# Side-chain requirements of an antibody interface with a DUF4440 protein

The chemical problem at this site on a bacterial DUF4440 domain-containing protein was its mixture of nonpolar, small polar and acidic side chains. Burying a nonpolar surface is generally favorable, but covering its charged neighbors strips them of water, a cost that a binder must repay or avoid.

The target sequence was: MSNTKAIEDLINGYATSEDSSFLIPNVTEDFLAVRPSGNPISAKGLVGMFDSKDLVAESSELIKTHKIEIYGEIAYAVFTLNEIFSYKGNKNKDLSTYTCIFKNENGTWKYSWMQRSQGTTDMTTWE

The starting binder, an antibody Fv, was: VH: EVQLLESGGGLEQPGGSLRLSCVVSGFTLSKKYMNWVRQAPGKGLEWVAIISIGGGRTYHADSVKGRFTISRDDSKNTLFLQMNNLRAEDTAVYYCTTYGPGGTPRAMAFWGQGTLVTVSS VL: DIVMTQSPLSLPVSPGEPASISCRSTQSLSSLGLEFLDWYLQKPGQSPQLLIYLASNRFSGVPDRFSGSGSGTYFTLKISRVEAEDFGVYYCVQSVQYPFTFGQGTKLEIK

Predicted complex (target, then binder):
Amino acid sequence: MSNTKAIEDLINGYATSEDSSFLIPNVTEDFLAVRPSGNPISAKGLVGMFDSKDLVAESSELIKTHKIEIYGEIAYAVFTLNEIFSYKGNKNKDLSTYTCIFKNENGTWKYSWMQRSQGTTDMTTWE
Amino acid sequence: EVQLLESGGGLEQPGGSLRLSCVVSGFTLSKKYMNWVRQAPGKGLEWVAIISIGGGRTYHADSVKGRFTISRDDSKNTLFLQMNNLRAEDTAVYYCTTYGPGGTPRAMAFWGQGTLVTVSS
Amino acid sequence: DIVMTQSPLSLPVSPGEPASISCRSTQSLSSLGLEFLDWYLQKPGQSPQLLIYLASNRFSGVPDRFSGSGSGTYFTLKISRVEAEDFGVYYCVQSVQYPFTFGQGTKLEIK
């Protein structure tokens, strides 16, 4: 499997998943996500939010992968999802763009960083 | 209601082949990792194989590697186990399993009733 | 492969008494700040059912008489008062790495 295909599979798997089950086997030990509120969260924190039902995913759709760049054992990607989810009982509909960093650990690519930019994006300015 | 229904078990000779199916309902197969677990009569549980969301990654226990192949058809909500070159030690009840909603990653919360595979001459 | 060892292999208990089952692994089951150790009960003639996930979390519908604890390489399942429906074989399993591996089972049986 090519490195680009491996990154694409990680993006598509995240976009398809409705809980922490995809991320947990696909993150590094030092994984960190930064939420639009500016609050970081660990993989353990995400599991806790799904377990308590503070976070309930309803749907997610990959709209576009803007960029994938691979530099040896590090890669980054930028992609946009259309997401519907509930956070602490409040429904959200976000067209969110993610910036992610990936590391290759012993031949396996994993998420090491994920940052979500929230908001309505004007697609007419996209390349 | 979550349901998993295995089928395709039966009696086969050593060296033969069988294909197990697991039809699911009550959840969307494409959003779940899926496993096969087996239990020989009177014995404990043995994990057999797992397939990722999207099917891009599969892992098999060493005891079946090269002989068994896990696969999925998400459009039909069906998980498969192709079993080739069967051996007497493959005799077992085969369960399909998946993890529960939310925060139960990798814990096998849902199990089918199992299908019996018997390999004897 | 990670070897999972349960103790005892057979545990005779009268209804109403407590029970304790241990599970040891040859390698740490800790990853991402989580303990990838689950407990299952298999009643006679039935499929296994999940009791405890991630070492200490009760699965939905599991009575609070069941509790799990431990970290690293040593884990314990406790039943505060055994009821008639609790008899069967208990398995621990690690899911920190492939292949996932089960303990040998502990048969909880009427004394």

Structures and binding effects alike came from a structure prediction model, and are presumably sensible estimates rather than measurements. Residues are numbered sequentially along each chain, not by an antibody convention. Each mutant was built from and compared with the parent, meaning the best design at that point.

## The heavy-chain loops and light-chain CDR1

The first mutant combined heavy-chain S30D and Y99W with light-chain F36L. Heavy-chain Ser30 had grazed target Thr16, Tyr99 had rested on target Ser21, and light-chain Phe36 had covered target Ile24. Predicted affinity fell sharply, and the mutant was discarded. The complex could not be modelled with confidence, so no single mutation could be blamed.

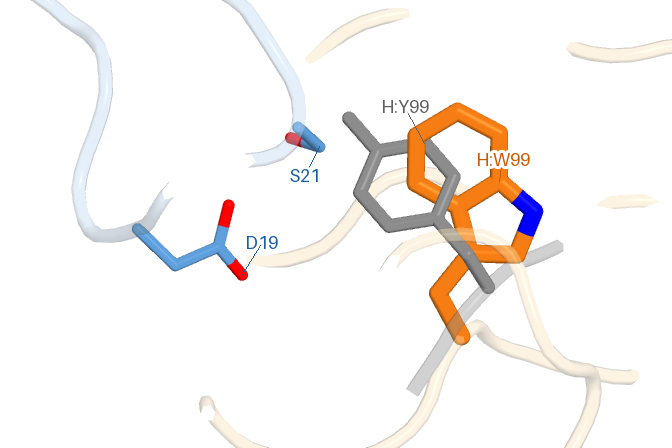
Heavy-chain Y99W near target Asp19 and Ser21, with the old side chain in gray, the new one in orange and target residues in blue. Only one of the repeated predictions is pictured each time, with dashes for its possible hydrogen bonds; only those that persist from model to model count as bonds in the text.

Light-chain L34I altered a leucine that lay against target Lys44. This was predicted to impair binding severely, and no reliable binding arrangement emerged. Isoleucine branches closer to the backbone than leucine does, so the position probably depended on shape as well as hydrophobicity.

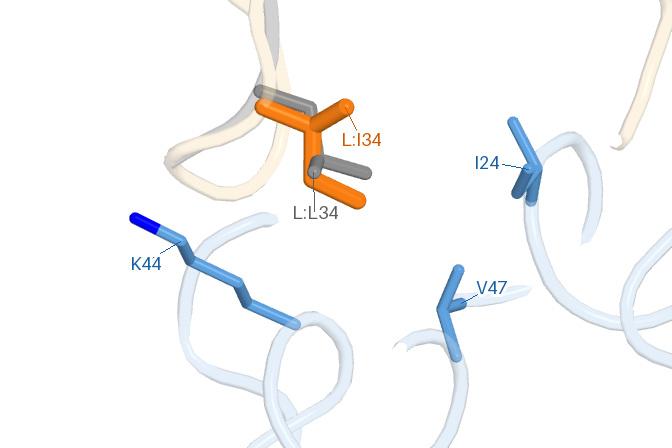
Light-chain L34I beside target Ile24, Lys44 and Val47.

Heavy-chain K31R replaced a lysine that formed a salt bridge with target Glu18 and a hydrogen bond to the backbone of target Thr16. Predicted affinity hardly moved, and the lysine was kept. Arginine preserved the hydrogen bond and lay against both residues without the salt bridge, perhaps an even trade.

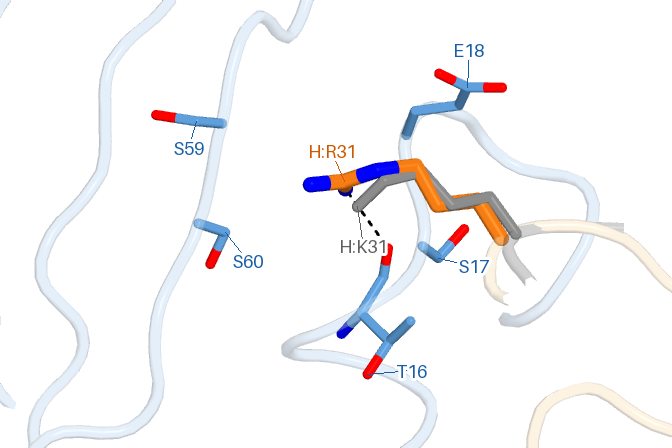
Heavy-chain K31R with target Thr16, Ser17 and Glu18.

Heavy-chain G56P changed a CDR2 glycine in marginal contact with target Met1. The modelled interaction became stronger, and this mutant became the parent. Proline only brushed target Asp9, while heavy-chain Tyr33 and Arg106 lost their packing against target Pro25. These contacts did not explain the gain, although proline may have stiffened the loop in a useful conformation.

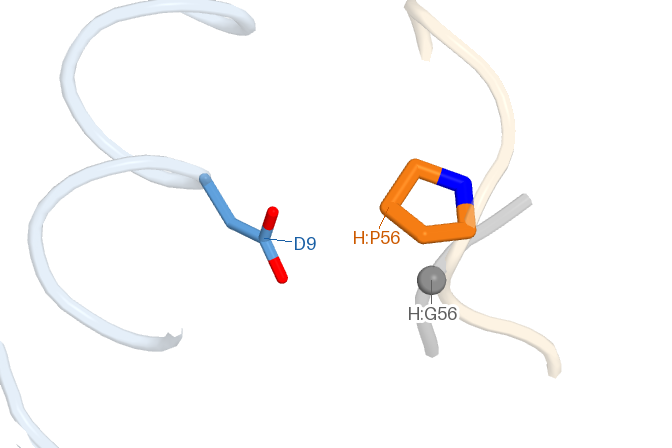
Heavy-chain G56P near target Asp9.

Light-chain L32I modified a leucine seated among target Ile24, Val27, Glu29 and Ala43, with its backbone hydrogen-bonded to Glu29. The mutant ranked lower and was dropped. Isoleucine retained all these contacts, and others appeared elsewhere, including a salt bridge from heavy-chain Arg57 to target Asp9. The loss was therefore not evident from the contacts, though branching near the backbone may again have suited this loop poorly.

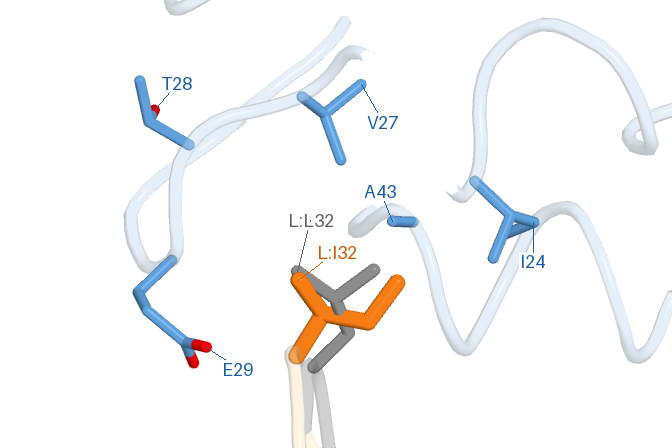
Light-chain L32I among target Ile24, Val27, Glu29 and Ala43.

Heavy-chain G54F and R57S were tried with light-chain S31T. Heavy-chain Gly54 had skimmed target Thr16, and Arg57 had lightly touched target Met1, Ala6, Asp9 and Asn26, while light-chain Ser31 had hydrogen-bonded to target Glu29. The combination was expected to hurt binding and was not kept. Phenylalanine reached target Asp9 and Asn12, the new serine made no lasting contact, and threonine preserved the hydrogen bond. The added aromatic packing apparently did not offset the costs within the set.

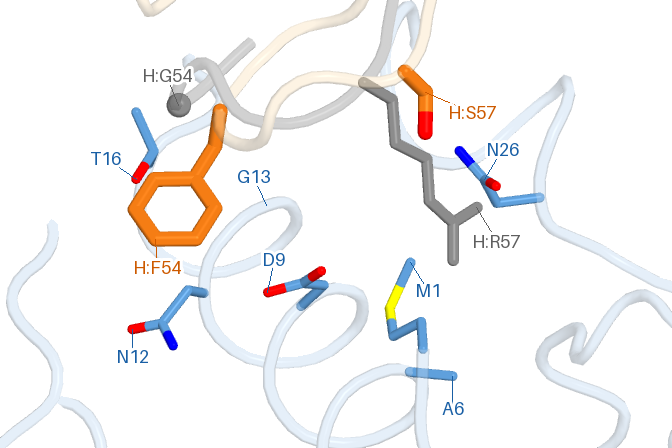
Heavy-chain G54F and R57S with target Met1, Asp9, Asn12, Thr16 and Asn26.

## The surface around target Ile24 and Asp51

Heavy-chain R106L replaced a CDR3 arginine that just reached target Ile24 and Pro25. The modelled interaction was essentially unchanged, and the parent stood. Leucine found no steady partner, while heavy-chain Tyr33 regained its contact with target Pro25. The arginine's positive charge thus seemed dispensable.

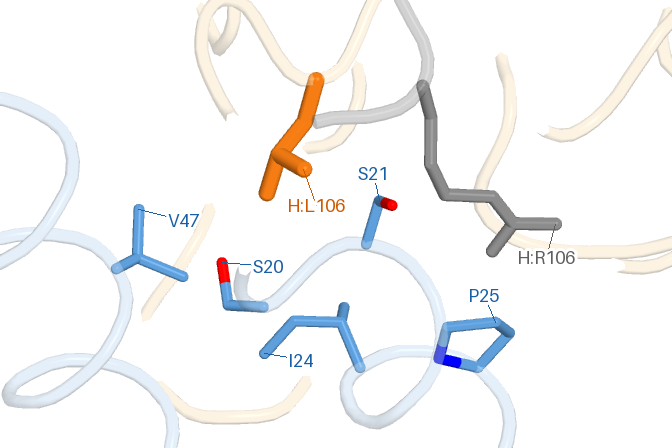
Heavy-chain R106L near target Ser21, Ile24 and Pro25.

Another mutant joined heavy-chain S30G to light-chain S31K and N57K. The old residues had, respectively, grazed target Thr16, hydrogen-bonded to target Glu29 and brushed target Asp51. Predicted affinity rose, and all three mutations entered the parent. Light-chain Lys57 formed a salt bridge with Asp51, whereas light-chain Lys31 gave up the hydrogen bond for glancing contacts with target Ile24, Pro25 and Glu29. The glycine still only grazed Thr16, but heavy-chain Arg57 and Tyr99 settled against target Met1 and Ser21, respectively. Charge complementarity was a plausible explanation, although no mutation was isolated.

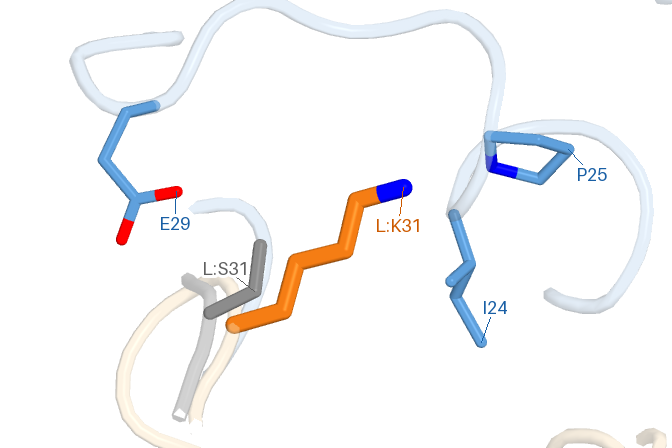
Light-chain S31K with target Ile24, Pro25 and Glu29.

Heavy-chain G102L added a side chain where the CDR3 backbone hydrogen-bonded to target Ser20. The modelled interaction weakened, so glycine stayed. Leucine met target Lys53, but the hydrogen bond disappeared, as did the packing of heavy-chain Arg57 against target Met1. Glycine probably allowed a close backbone approach that the larger residue could not.

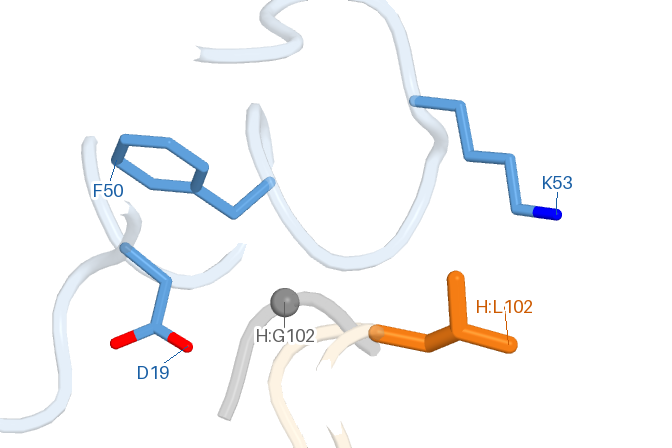
Heavy-chain G102L near target Asp19, Phe50 and Lys53.

Light-chain F36L, now tested alone, removed the ring lying over target Ile24. The mutant ranked level with the parent and was not adopted. Leucine maintained the contact, and light-chain Lys31 also closed onto Ile24, suggesting that nonpolar coverage mattered more here than aromaticity.

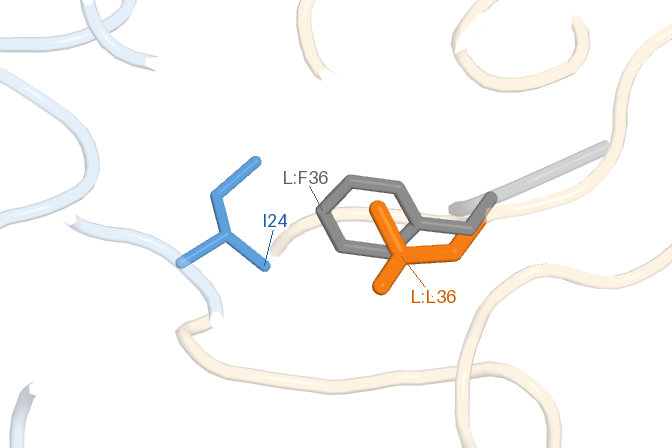
Light-chain F36L beside target Ile24.

Heavy-chain R106E reversed the charge of an arginine that, in this parent, lay against target Ile24. Predicted affinity fell, and the mutation was rejected. Glutamate held no stable contact. Despite some gains elsewhere, heavy-chain Arg57, Tyr99 and Pro105 lost their packing against target Met1, Ser21 and Val47, respectively. Since neutral leucine had been tolerated, the likely fault was placing a carboxylate beside a nonpolar patch on an acidic surface.

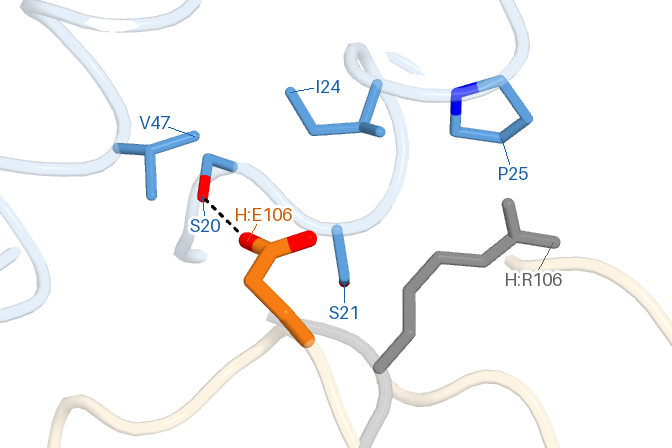
Heavy-chain R106E with target Ser21, Ile24, Pro25 and Val47.

Heavy-chain P56G and light-chain K31S and K57N restored three starting residues. The proline had no persistent contact, light-chain Lys31 skimmed target Ile24, Pro25 and Glu29, and light-chain Lys57 paired with target Asp51. The reversion was predicted to impair binding and was set aside. Serine recovered its hydrogen bond to Glu29, but the salt bridge was lost, along with packing of heavy-chain Arg106 against Ile24 and of light-chain Leu34 against target Val47. Heavy-chain S30G, the only mutation left in place, evidently could not sustain the accumulated gains alone.

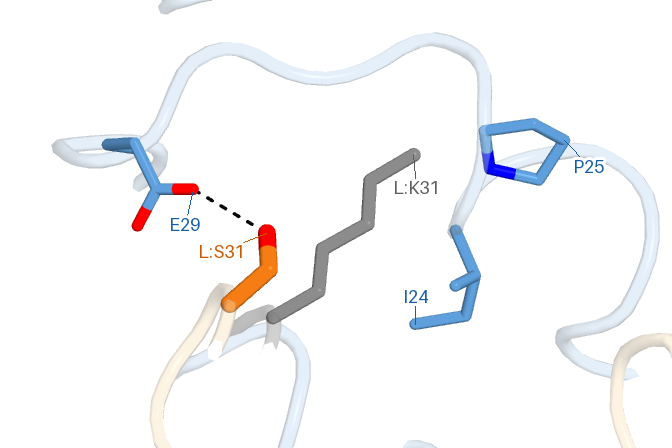
Light-chain K31S with target Ile24, Pro25 and Glu29.

## The patch at target Val27 and the interface rim

Heavy-chain Y33R was combined with light-chain L32T and K57F. The tyrosine had covered target Ser21 and Phe22, the leucine had occupied the patch around target Val27, and the lysine had paired with target Asp51. The mutant ranked far lower, gave no trustworthy model of the complex, and was abandoned. Replacing two packing residues with more polar ones while removing a salt-bridging charge offered several possible causes, which could not be separated.

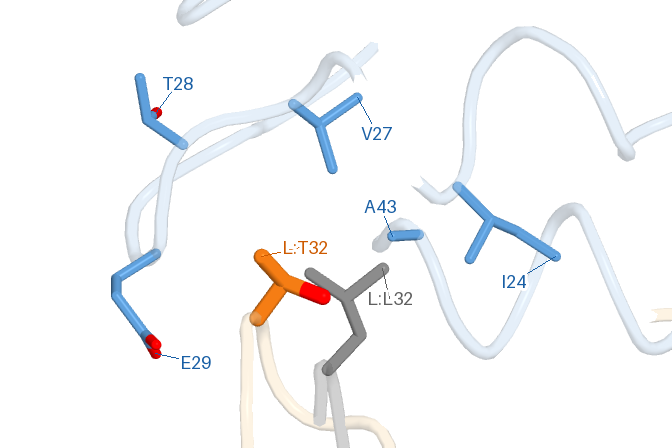
Light-chain L32T among target Ile24, Val27, Glu29 and Ala43.

Heavy-chain G103S and R106L accompanied light-chain L32P. The glycine had lightly touched target Asp19 and Ser21, the arginine had rested on target Ile24, and the leucine had supplied both packing and a backbone hydrogen bond to target Glu29. Predicted affinity fell steeply, and the parent was retained. The new contacts could not be assigned reliably. Proline, which lacks a backbone amide hydrogen, was a reasonable suspect, but the loss of glycine may also have distorted heavy-chain CDR3.

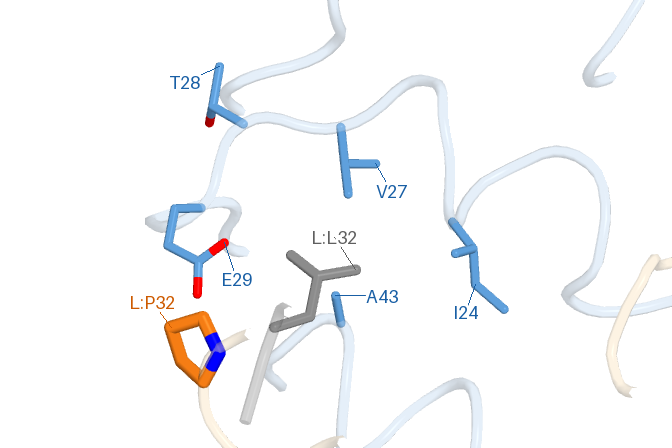
Light-chain L32P, superimposed on the parent's pose, with target Ile24, Val27, Glu29 and Ala43.

Heavy-chain R57E and R106L were introduced with light-chain S30V. The arginines had lain against target Met1 and Ile24, respectively, while the serine had no regular partner. This set was predicted to improve binding and was carried forward. Heavy-chain Leu106 now fitted against target Ser21 and Ile24, and its neighbor Pro105 exchanged contact with Ile24 for target Asp51. The glutamate only grazed Met1, and the valine made no steady contact. Better CDR3 packing may have contributed, but R106L alone had been neutral in an earlier parent, so the gain could be credited only to the combination.

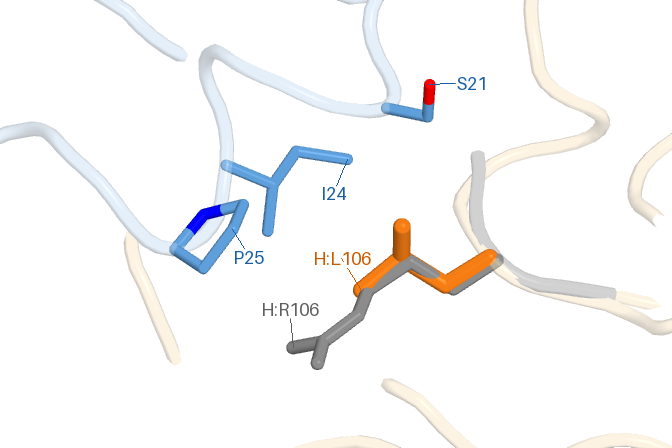
Heavy-chain R106L beside target Ser21, Ile24 and Pro25.

Heavy-chain E57N was tested with light-chain K31E and L32K. The glutamate had scarcely reached target Met1, light-chain Lys31 had lain along target Ile24 and hydrogen-bonded to its backbone, and the leucine had filled its usual patch. The modelled interaction became much weaker, and the mutant was rejected. Asparagine had no lasting partner, and the new glutamate just touched the similarly charged target Glu29. Light-chain Lys32 hydrogen-bonded to the backbone of target Ile24 and Val27, but lost packing against Ile24 and Ala43 and approached target Lys110. Heavy-chain Gly102 also lost its hydrogen bonding to target Ser20. Charge repulsion and poorer nonpolar burial probably outweighed the new polar contacts.

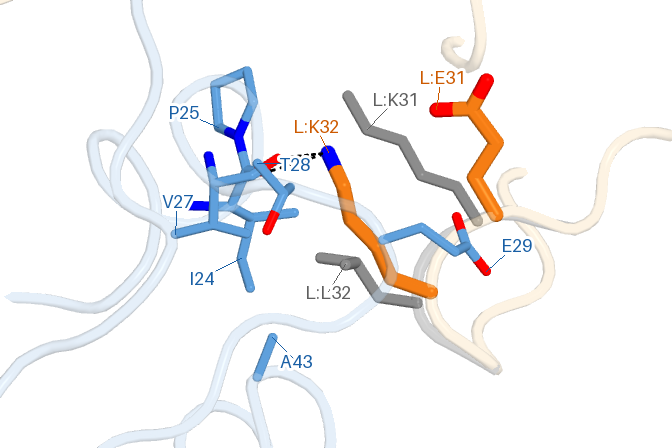
Light-chain L32K and K31E with target Ile24, Pro25, Val27, Glu29 and Ala43.

## The interface as a whole

The best design carried heavy-chain S30G, G56P, R57E and R106L together with light-chain S30V, S31K and N57K. It ranked far higher than the starting antibody, and its interface was predicted with confidence.

Its sequence was: VH: EVQLLESGGGLEQPGGSLRLSCVVSGFTLGKKYMNWVRQAPGKGLEWVAIISIGGPETYHADSVKGRFTISRDDSKNTLFLQMNNLRAEDTAVYYCTTYGPGGTPLAMAFWGQGTLVTVSS VL: DIVMTQSPLSLPVSPGEPASISCRSTQSLVKLGLEFLDWYLQKPGQSPQLLIYLASKRFSGVPDRFSGSGSGTYFTLKISRVEAEDFGVYYCVQSVQYPFTFGQGTKLEIK

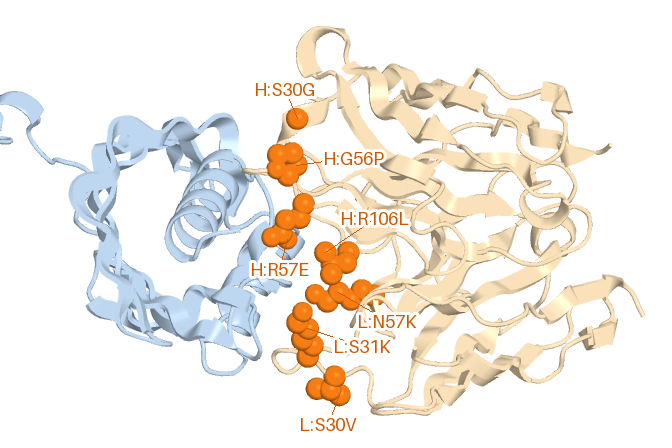
The whole final complex, with the target in pale blue, the binder in pale orange and side chains that differ from the start as orange spheres.

The predictions favored a nonpolar center built on light-chain CDR1, with Leu32 against target Ile24, Val27 and Ala43, and Leu34 against target Lys44 and Val47. Even isoleucine was a poor substitute at either position. Target Ile24 accepted phenylalanine or leucine at light-chain position 36, and leucine or arginine at heavy-chain position 106. Heavy-chain Tyr33, Ile53 and Tyr99 covered the adjoining surface at target Ser21 and Phe22, although none was varied alone.

Around this center, the favored designs placed positive residues opposite target carboxylates: heavy-chain Lys31 and Lys32 at Glu18 and Asp19, and light-chain Lys57 at Asp51. Placement seemed to matter more than net charge, since the best design had shed two arginines. The predictions also preferred proline at heavy-chain position 56 and glycine at heavy-chain position 102, where the backbone met target Ser20. They argued against bulk at that glycine, against a carboxylate at heavy-chain position 106 and, on the evidence of combined mutations only, against polar residues or proline at light-chain position 32.